The target was an AraC-type DNA-binding domain-containing protein from Cyanobacteriota.

Target sequence: MIYQTYQPRSPLSQFVEFLWYWEGDNLPSRSCVLPIGSMELVIDLHEDKIPLFDLYSQTQFGSTKGARICGVHSEGFIIDKDRNCSVMGAHFKPGGSAAFFAIPAGELHNQIISLEELWKGNAAELRDRLLENPTTATRFLALERFLLSLMQPLARHPMIDFALREFERSPTSPIGTVTSQIGFSTRYFNQLFRDRVGLTPKLYCRVRRLQRVLRLIEGKKQIDWTDIAFICGYFDQAHLIHDFRAFATCTPTEYVAKRGVHPCHVELWD

Starting minibinder sequence: MTAEEIRELFKKRKEAMNKAFGKFLLATFKLIREWMKKDPETAEQIHKAAQVASTLFNLTISDQNDEKNELVAKAEQ

Predicted complex (target, then binder):
Amino acid sequence: MIYQTYQPRSPLSQFVEFLWYWEGDNLPSRSCVLPIGSMELVIDLHEDKIPLFDLYSQTQFGSTKGARICGVHSEGFIIDKDRNCSVMGAHFKPGGSAAFFAIPAGELHNQIISLEELWKGNAAELRDRLLENPTTATRFLALERFLLSLMQPLARHPMIDFALREFERSPTSPIGTVTSQIGFSTRYFNQLFRDRVGLTPKLYCRVRRLQRVLRLIEGKKQIDWTDIAFICGYFDQAHLIHDFRAFATCTPTEYVAKRGVHPCHVELWD
Amino acid sequence: MTAEEIRELFKKRKEAMNKAFGKFLLATFKLIREWMKKDPETAEQIHKAAQVASTLFNLTISDQNDEKNELVAKAEQ
Repeated sequence: MIYQTYQPRSPLSQFVEFLWYWEGDNLPSRSCVLPIGSMELVIDLHEDKIPLFDLYSQTQFGSTKGARICGVHSEGFIIDKDRNCSVMGAHFKPGGSAAFFAIPAGELHNQIISLEELWKGNAAELRDRLLENPTTATRFLALERFLLSLMQPLARHPMIDFALREFERSPTSPIGTVTSQIGFSTRYFNQLFRDRVGLTPKLYCRVRRLQRVLRLIEGKKQIDWTDIAFICGYFDQAHLIHDFRAFATCTPTEYVAKRGVHPCHVELWD
Repeated sequence: MTAEEIRELFKKRKEAMNKAFGKFLLATFKLIREWMKKDPETAEQIHKAAQVASTLFNLTISDQNDEKNELVAKAEQ
């Protein structure tokens, strides 16, 4: 199994956190994909479909082939990787997908949509350009160039940009404090935030709190969960465990034991 | 400078810039609210100006992050 990342340069880095490449081995594997708080562009470089399963019920709800957009999720889902899969993608920053897609992010909440539906023939052209490049490194450069060609430079909304910056600066900031500072009605702010980011502010902050935990524990074998809960703005360790179970149906300890090379993927051994 | 000293310098700079720009945005939101009652077209012009300012600010942040990464890479050679 191979996993590689690429850091885009300015100006693309305003909207894209990183590009990634994943290649499975010839053995079947399953992973739980945890909520991230932003959208993903995913491009299959193989011919076979990948089945997608509901995390809770474990029943199949779809499959993927070609290029797709994974909307902002507020629940985990299962990817059943069979055979020699190879996949490339873009991990958008929160609210960053607005630079590339006209559809409001909130309309894609918990959805996976064919890129062809959003970009028409550009979706097939992208996949073809990636396949024409012989190495992962040249494919990253091709994907970066393609995204730059579509990027809307004035895609930022100042109110949402302010709010996202405040939520990242202080995980304990009350949402009401941020909306009071902005000074528009809570109803208006919540709708605008959902349209631009894909989740309500409350749900977004809950997902981002989990993501802060994952970043802090990355690569660590010895973890003081009480300390992590305090740093990330949980009331206590029990609150942190509750959110882990809600998003991933596992405990933080189980996550550490089962985590793969991608911090938002939990390998399922059963 | 060591890689860690470079990271800390850029972190402090980014924090100061974000704080100053946040104050600018809050003042701008107040103006937008006030003009929405008087002349919505003026409020829209202020919003568009804020959008441009946010774009330029974030380009500056991104360029500084690129510079930081280059300097850290050289310090670690």

All structures and effects on binding described here were predicted by computation, not measured in a laboratory.

## Step 1: F29M and Q51N

Swapping F29M in binder helix 1 and Q51N in helix 2 was predicted to destabilize the complex severely. M29 retained the phenylalanine's partners, target P158, M159, F162 and I182. The shorter N51 lost target P158 and hydrogen-bonded to the backbone of A155 and R156 instead of L154 and R156. The two effects could not be separated, and the starting design remained the template, the best design so far.

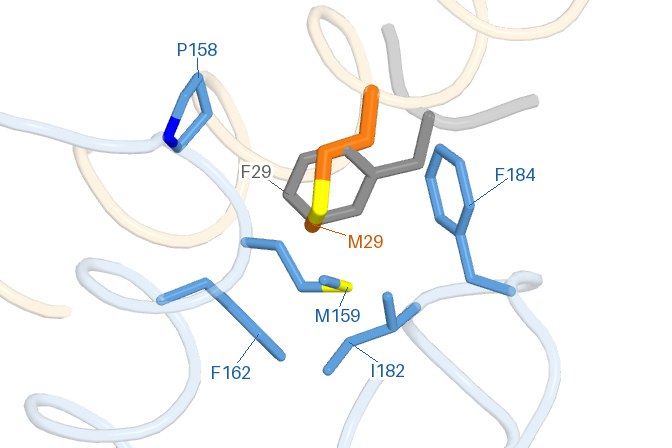
F29M beside target P158, M159, F162, I182 and F184, with the old side chain gray, the new one orange and target residues blue. Only one of the repeated predictions is pictured each time, with dashes for its possible hydrogen bonds; the text goes by what most predictions agree on, which may be fewer bonds.

## Step 2: D66W

D66W, in helix 2, left predicted binding essentially unchanged and was not retained. The aspartate's hydrogen bond to the backbone of target S10 gave way to tryptophan packing against target Q7 and R9, apparently an even trade.

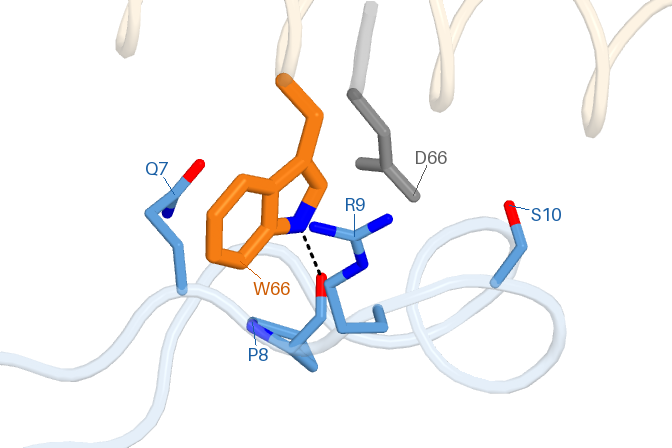
D66W with target Q7, P8, R9 and S10.

## Step 3: A50L

The predicted effect of A50L, in helix 2, was neutral. Both alanine and leucine rested against target P158, so the extra hydrophobic bulk reached no new partner. The template kept alanine.

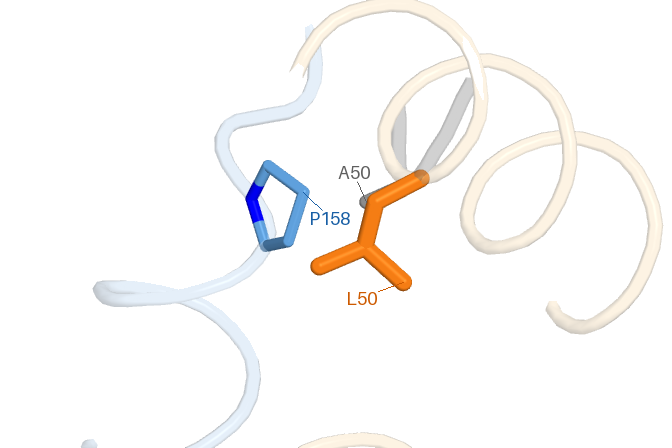
A50L next to target P158.

## Step 4: Q51V

Q51V gave a better predicted binder, which became the template. Valine gave up the glutamine's hydrogen bonds to the backbone of target L154 and R156 but still lay against L154 and P158. A compact nonpolar group probably suited these hydrophobic neighbors better than a flexible amide. The gain came even though binder D66 and E70 lost their respective bonds to target S10 and R9.

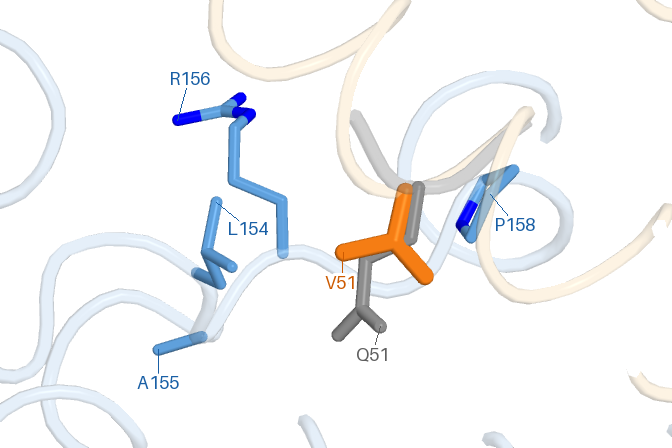
Q51V among target L154, A155, R156 and P158.

## Step 5: N58D

N58D, in helix 2, matched the template in silico and was set aside. Asparagine had hydrogen-bonded to target R156, whereas aspartate formed salt bridges with both R156 and R165. Binder L59, however, lost contact with target P11 and Q14, which may have offset the charge pairing.

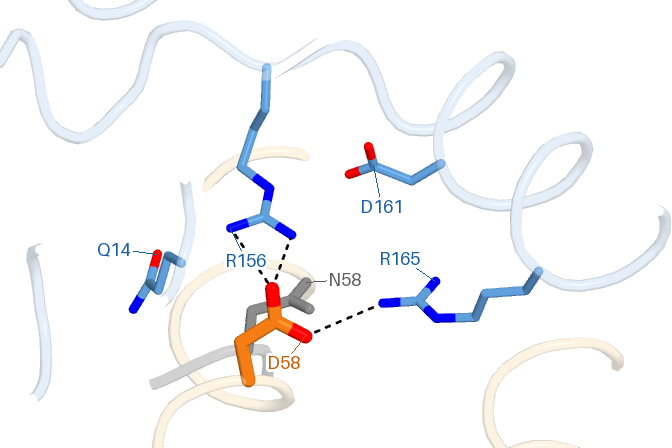
N58D with target Q14, R156, D161 and R165.

## Step 6: F21W and V51Y

Together, F21W in helix 1 and V51Y in helix 2 greatly underperformed the template in silico. F21 had only grazed target R165, while W21 leaned on it and hydrogen-bonded to target D161. Y51 left target L154 for R156 and H157, kept P158 and hydrogen-bonded to R196. Binder N58 lost its hydrogen bond to target R156. The larger rings may have fitted poorly despite their new bonds, but neither was tested alone.

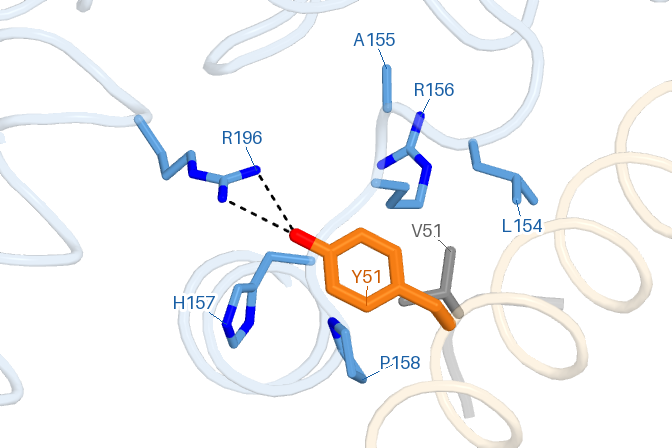
V51Y amid target L154 to P158 and R196.

## Step 7: R33W

R33W, in helix 1, had a strongly negative predicted effect. Arginine had hydrogen-bonded to the backbone of target I182 and lain along G183 and F184, whereas tryptophan kept only F184. The rigid ring presumably could not offer a donor to the backbone carbonyl as the long, flexible arginine did.

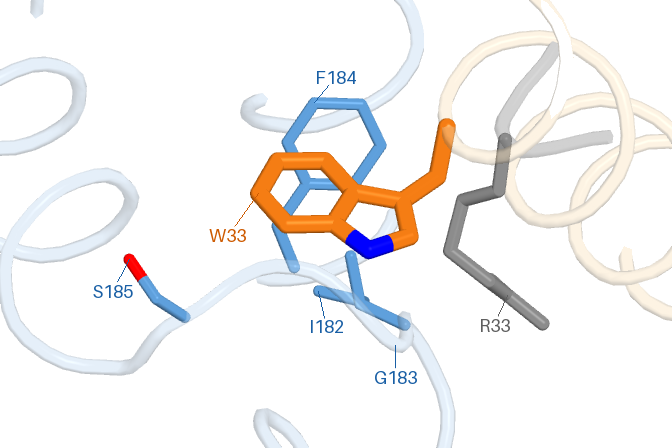
R33W near target I182, G183, F184 and S185.

## Step 8: A50Y

A far poorer predicted binder resulted from A50Y. Alanine had sat against target P158, but the variant could not be placed reliably on the target, leaving its contacts unknown. Since leucine had been tolerated, the site may accommodate a medium-sized side chain but not a long, rigid aromatic one.

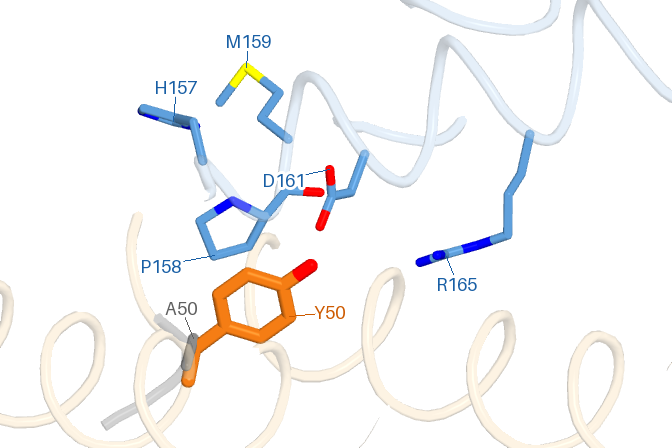
A50Y laid onto the template's pose, with target H157, P158, M159, D161 and R165.

## Step 9: H47F

H47F, in helix 2, made no appreciable predicted difference and was not kept. Either ring contacted target H157 and P158, suggesting that histidine's polar nitrogens mattered little. New hydrogen bonds from binder N18 and D66 to target R165 and S10 brought no net benefit.

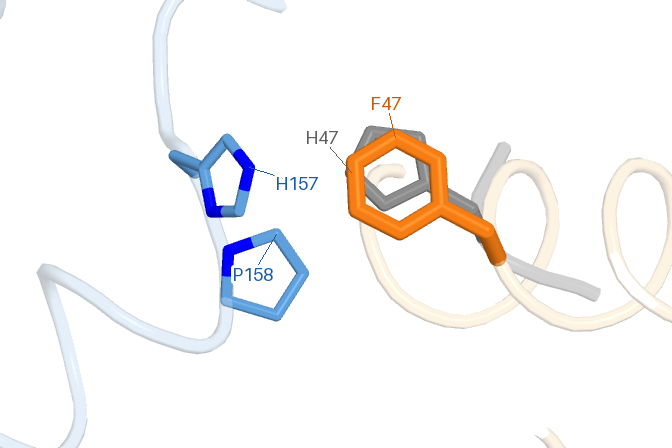
H47F beside target H157 and P158.

## Step 10: V51D

V51D was predicted to destabilize the complex greatly. Aspartate stayed against target P158 but lost the valine's contact with L154. Placing a carboxylate on this nonpolar patch probably cost it hydration, and added contacts between binder D66 and target R9 and S10 did not compensate.

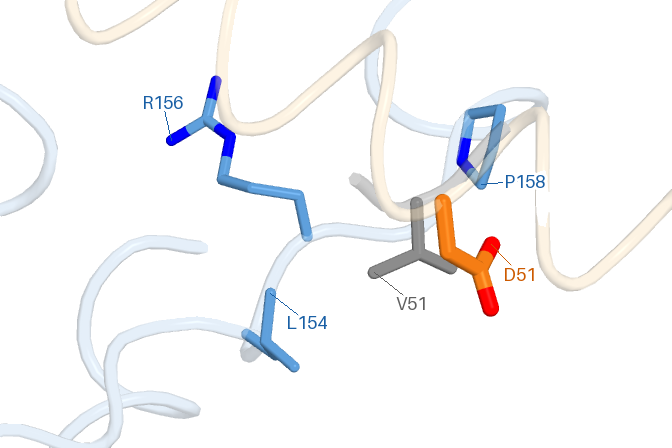
V51D with target L154, R156 and P158.

## Step 11: F29I

F29I underperformed the template in silico. Isoleucine preserved contact with target M159, F162 and I182 and gained F184, but no longer reached P158. The broad phenyl ring seemed to span this hydrophobic patch better than a smaller, branched side chain.

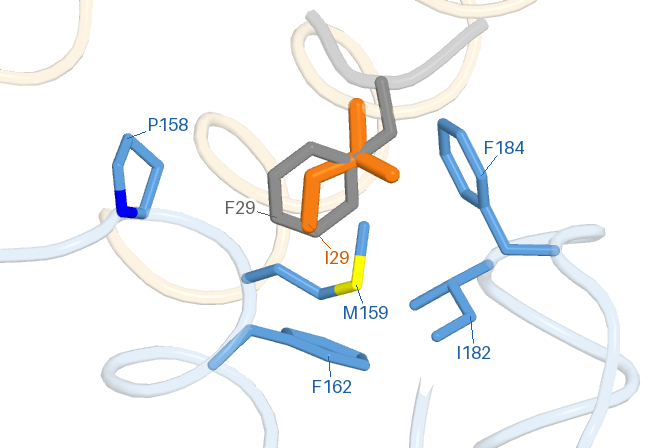
F29I among target P158, M159, F162, I182 and F184.

## Step 12: E70D

E70D, in helix 2, was predicted to stabilize the complex and joined Q51V in the template. Glutamate had held no persistent target contact in the preceding template, whereas aspartate formed a salt bridge with target R9. Nearby, binder D66 gained contact with R9 and recovered its hydrogen bond to the backbone of target S10. The shorter acid may have positioned its charge more steadily against this loop.

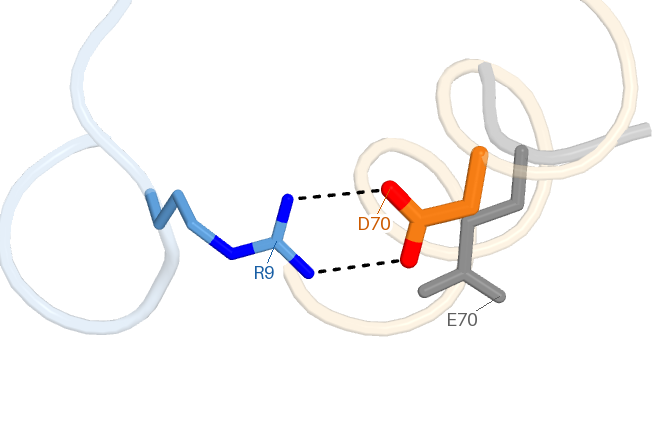
E70D next to target R9.

## Step 13: L26V and N58D

The predicted effect of pairing L26V, in helix 1, with N58D was negative. Valine kept the leucine's contact with target F162 but lost Q181. D58 again formed salt bridges with target R156 and R165, while binder L59 lost target P11 and Q14, and binder S62 lost target S10. Because N58D alone had been neutral on the previous template, shortening L26 was the likelier cause, although it was not tested separately.

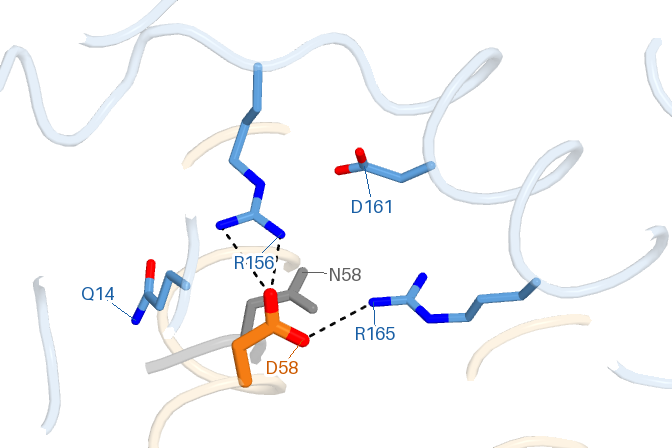
N58D beside target Q14, R156, D161 and R165.

## Step 14: S54P

With S54P, in helix 2, the design became a much poorer predicted binder. Serine had only brushed target R156, P158 and D161, and the variant yielded no dependable bound arrangement. Proline lacks the backbone hydrogen needed for helical bonding, so it probably distorted this target-facing helix.

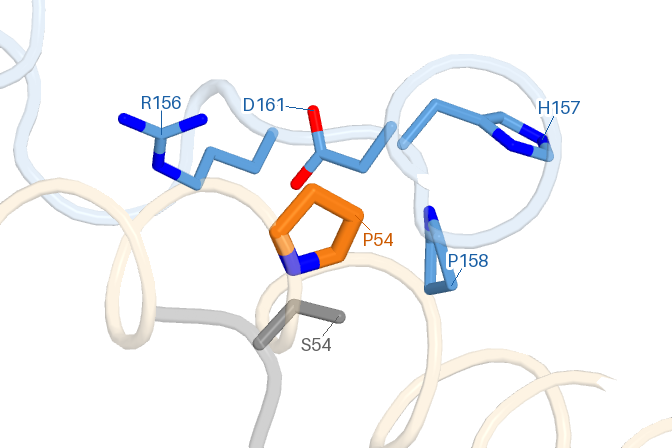
S54P laid onto the template's pose, with target R156, H157, P158 and D161.

## Step 15: D63E

D63E, in helix 2, performed on a par with the template in silico and was not adopted. The longer glutamate lost the hydrogen bond to target S10 and made only marginal contact there, suggesting that this bond contributed little.

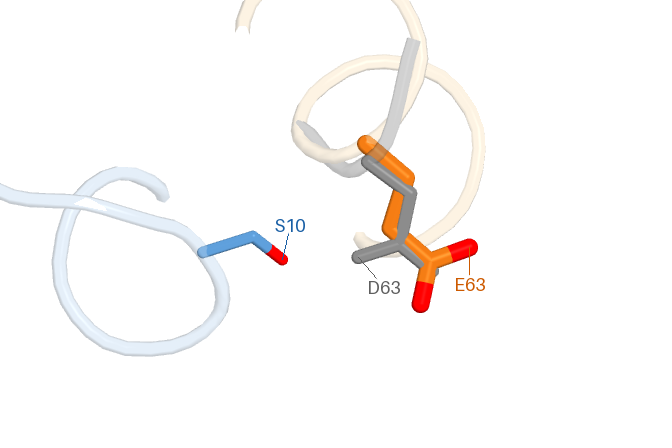
D63E near target S10.

## Step 16: R33E

R33E underperformed by a wide margin in silico. No reliable placement on the target emerged, so new contacts could not be assigned. Glutamate reverses the charge and cannot donate arginine's hydrogen bond to the backbone of target I182. Alongside R33W, this suggested that the bond was important.

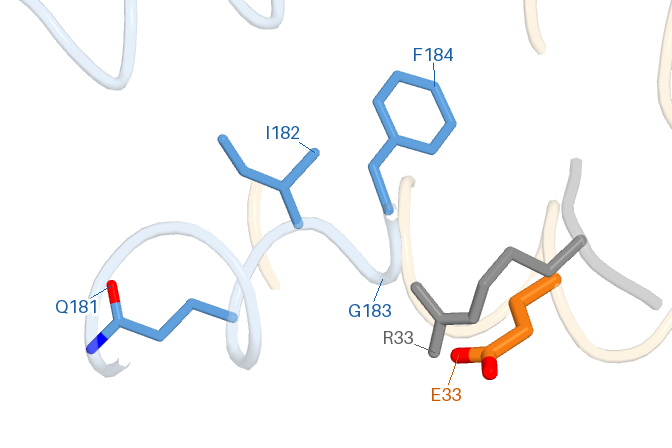
R33E with target Q181, I182, G183 and F184.

## Step 17: N18E and S54N

Combining N18E in helix 1 with S54N in helix 2 had a positive predicted effect, and both swaps entered the template. E18 lay against target R165, as asparagine had. Where serine had made only glancing contact, N54 packed against target P158 and D161 and hydrogen-bonded to D161 and R165, although binder N58 lost contact with target R156. The amide's longer reach offered a plausible explanation, but neither swap was isolated.

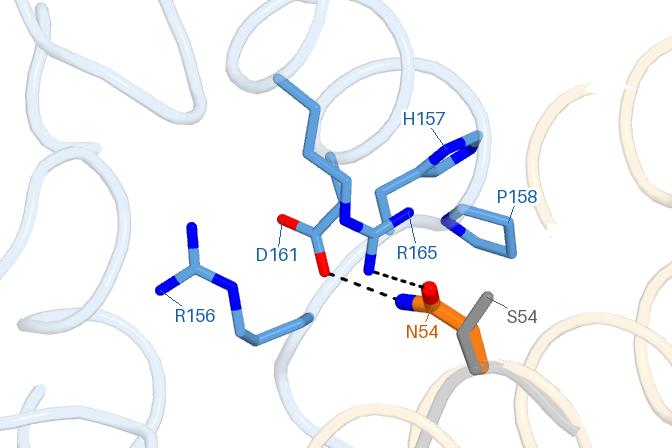
S54N among target R156, H157, P158, D161 and R165.

## Final design and target preferences

The best design carried N18E, Q51V, S54N and E70D. It far outperformed the starting design in silico, and its interface was predicted with confidence.

Final sequence: MTAEEIRELFKKRKEAMEKAFGKFLLATFKLIREWMKKDPETAEQIHKAAVVANTLFNLTISDQNDEKNDLVAKAEQ

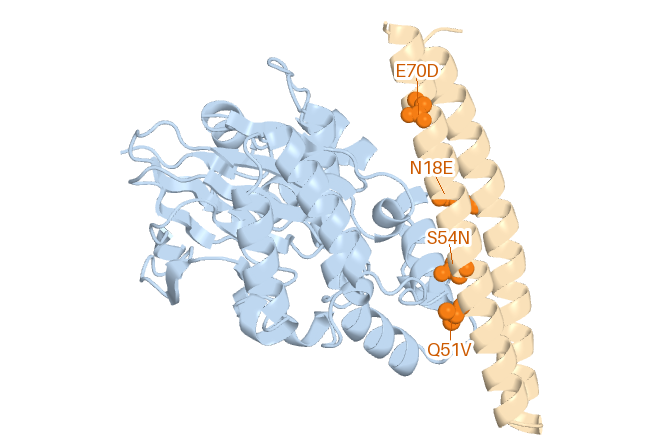
The whole final complex, with the target pale blue, the binder pale orange and side chains that differ from the start as orange spheres.

On binder helix 1, the predictions favored aromatic F29 across target P158, M159, F162 and I182, arginine at 33 to bond with the target backbone at I182, and probably leucine at 26 to reach target F162 and Q181. On helix 2, they favored compact, nonpolar V51 against target L154 and P158, and a short acid at 70 facing target R9. Binder N54, bonded to target D161 and R165, was favored in combination with E18. Binder positions 47, 58, 63 and 66 tolerated the single swaps tried, without gain.

The predictions argued against replacing binder R33, exchanging the ring at 29 for isoleucine, or introducing tyrosine at 50, an acid at 51 or proline at 54. Extra hydrogen bonds or salt bridges alone did not ensure a better predicted binder, so they are best weighed against any packing lost around them.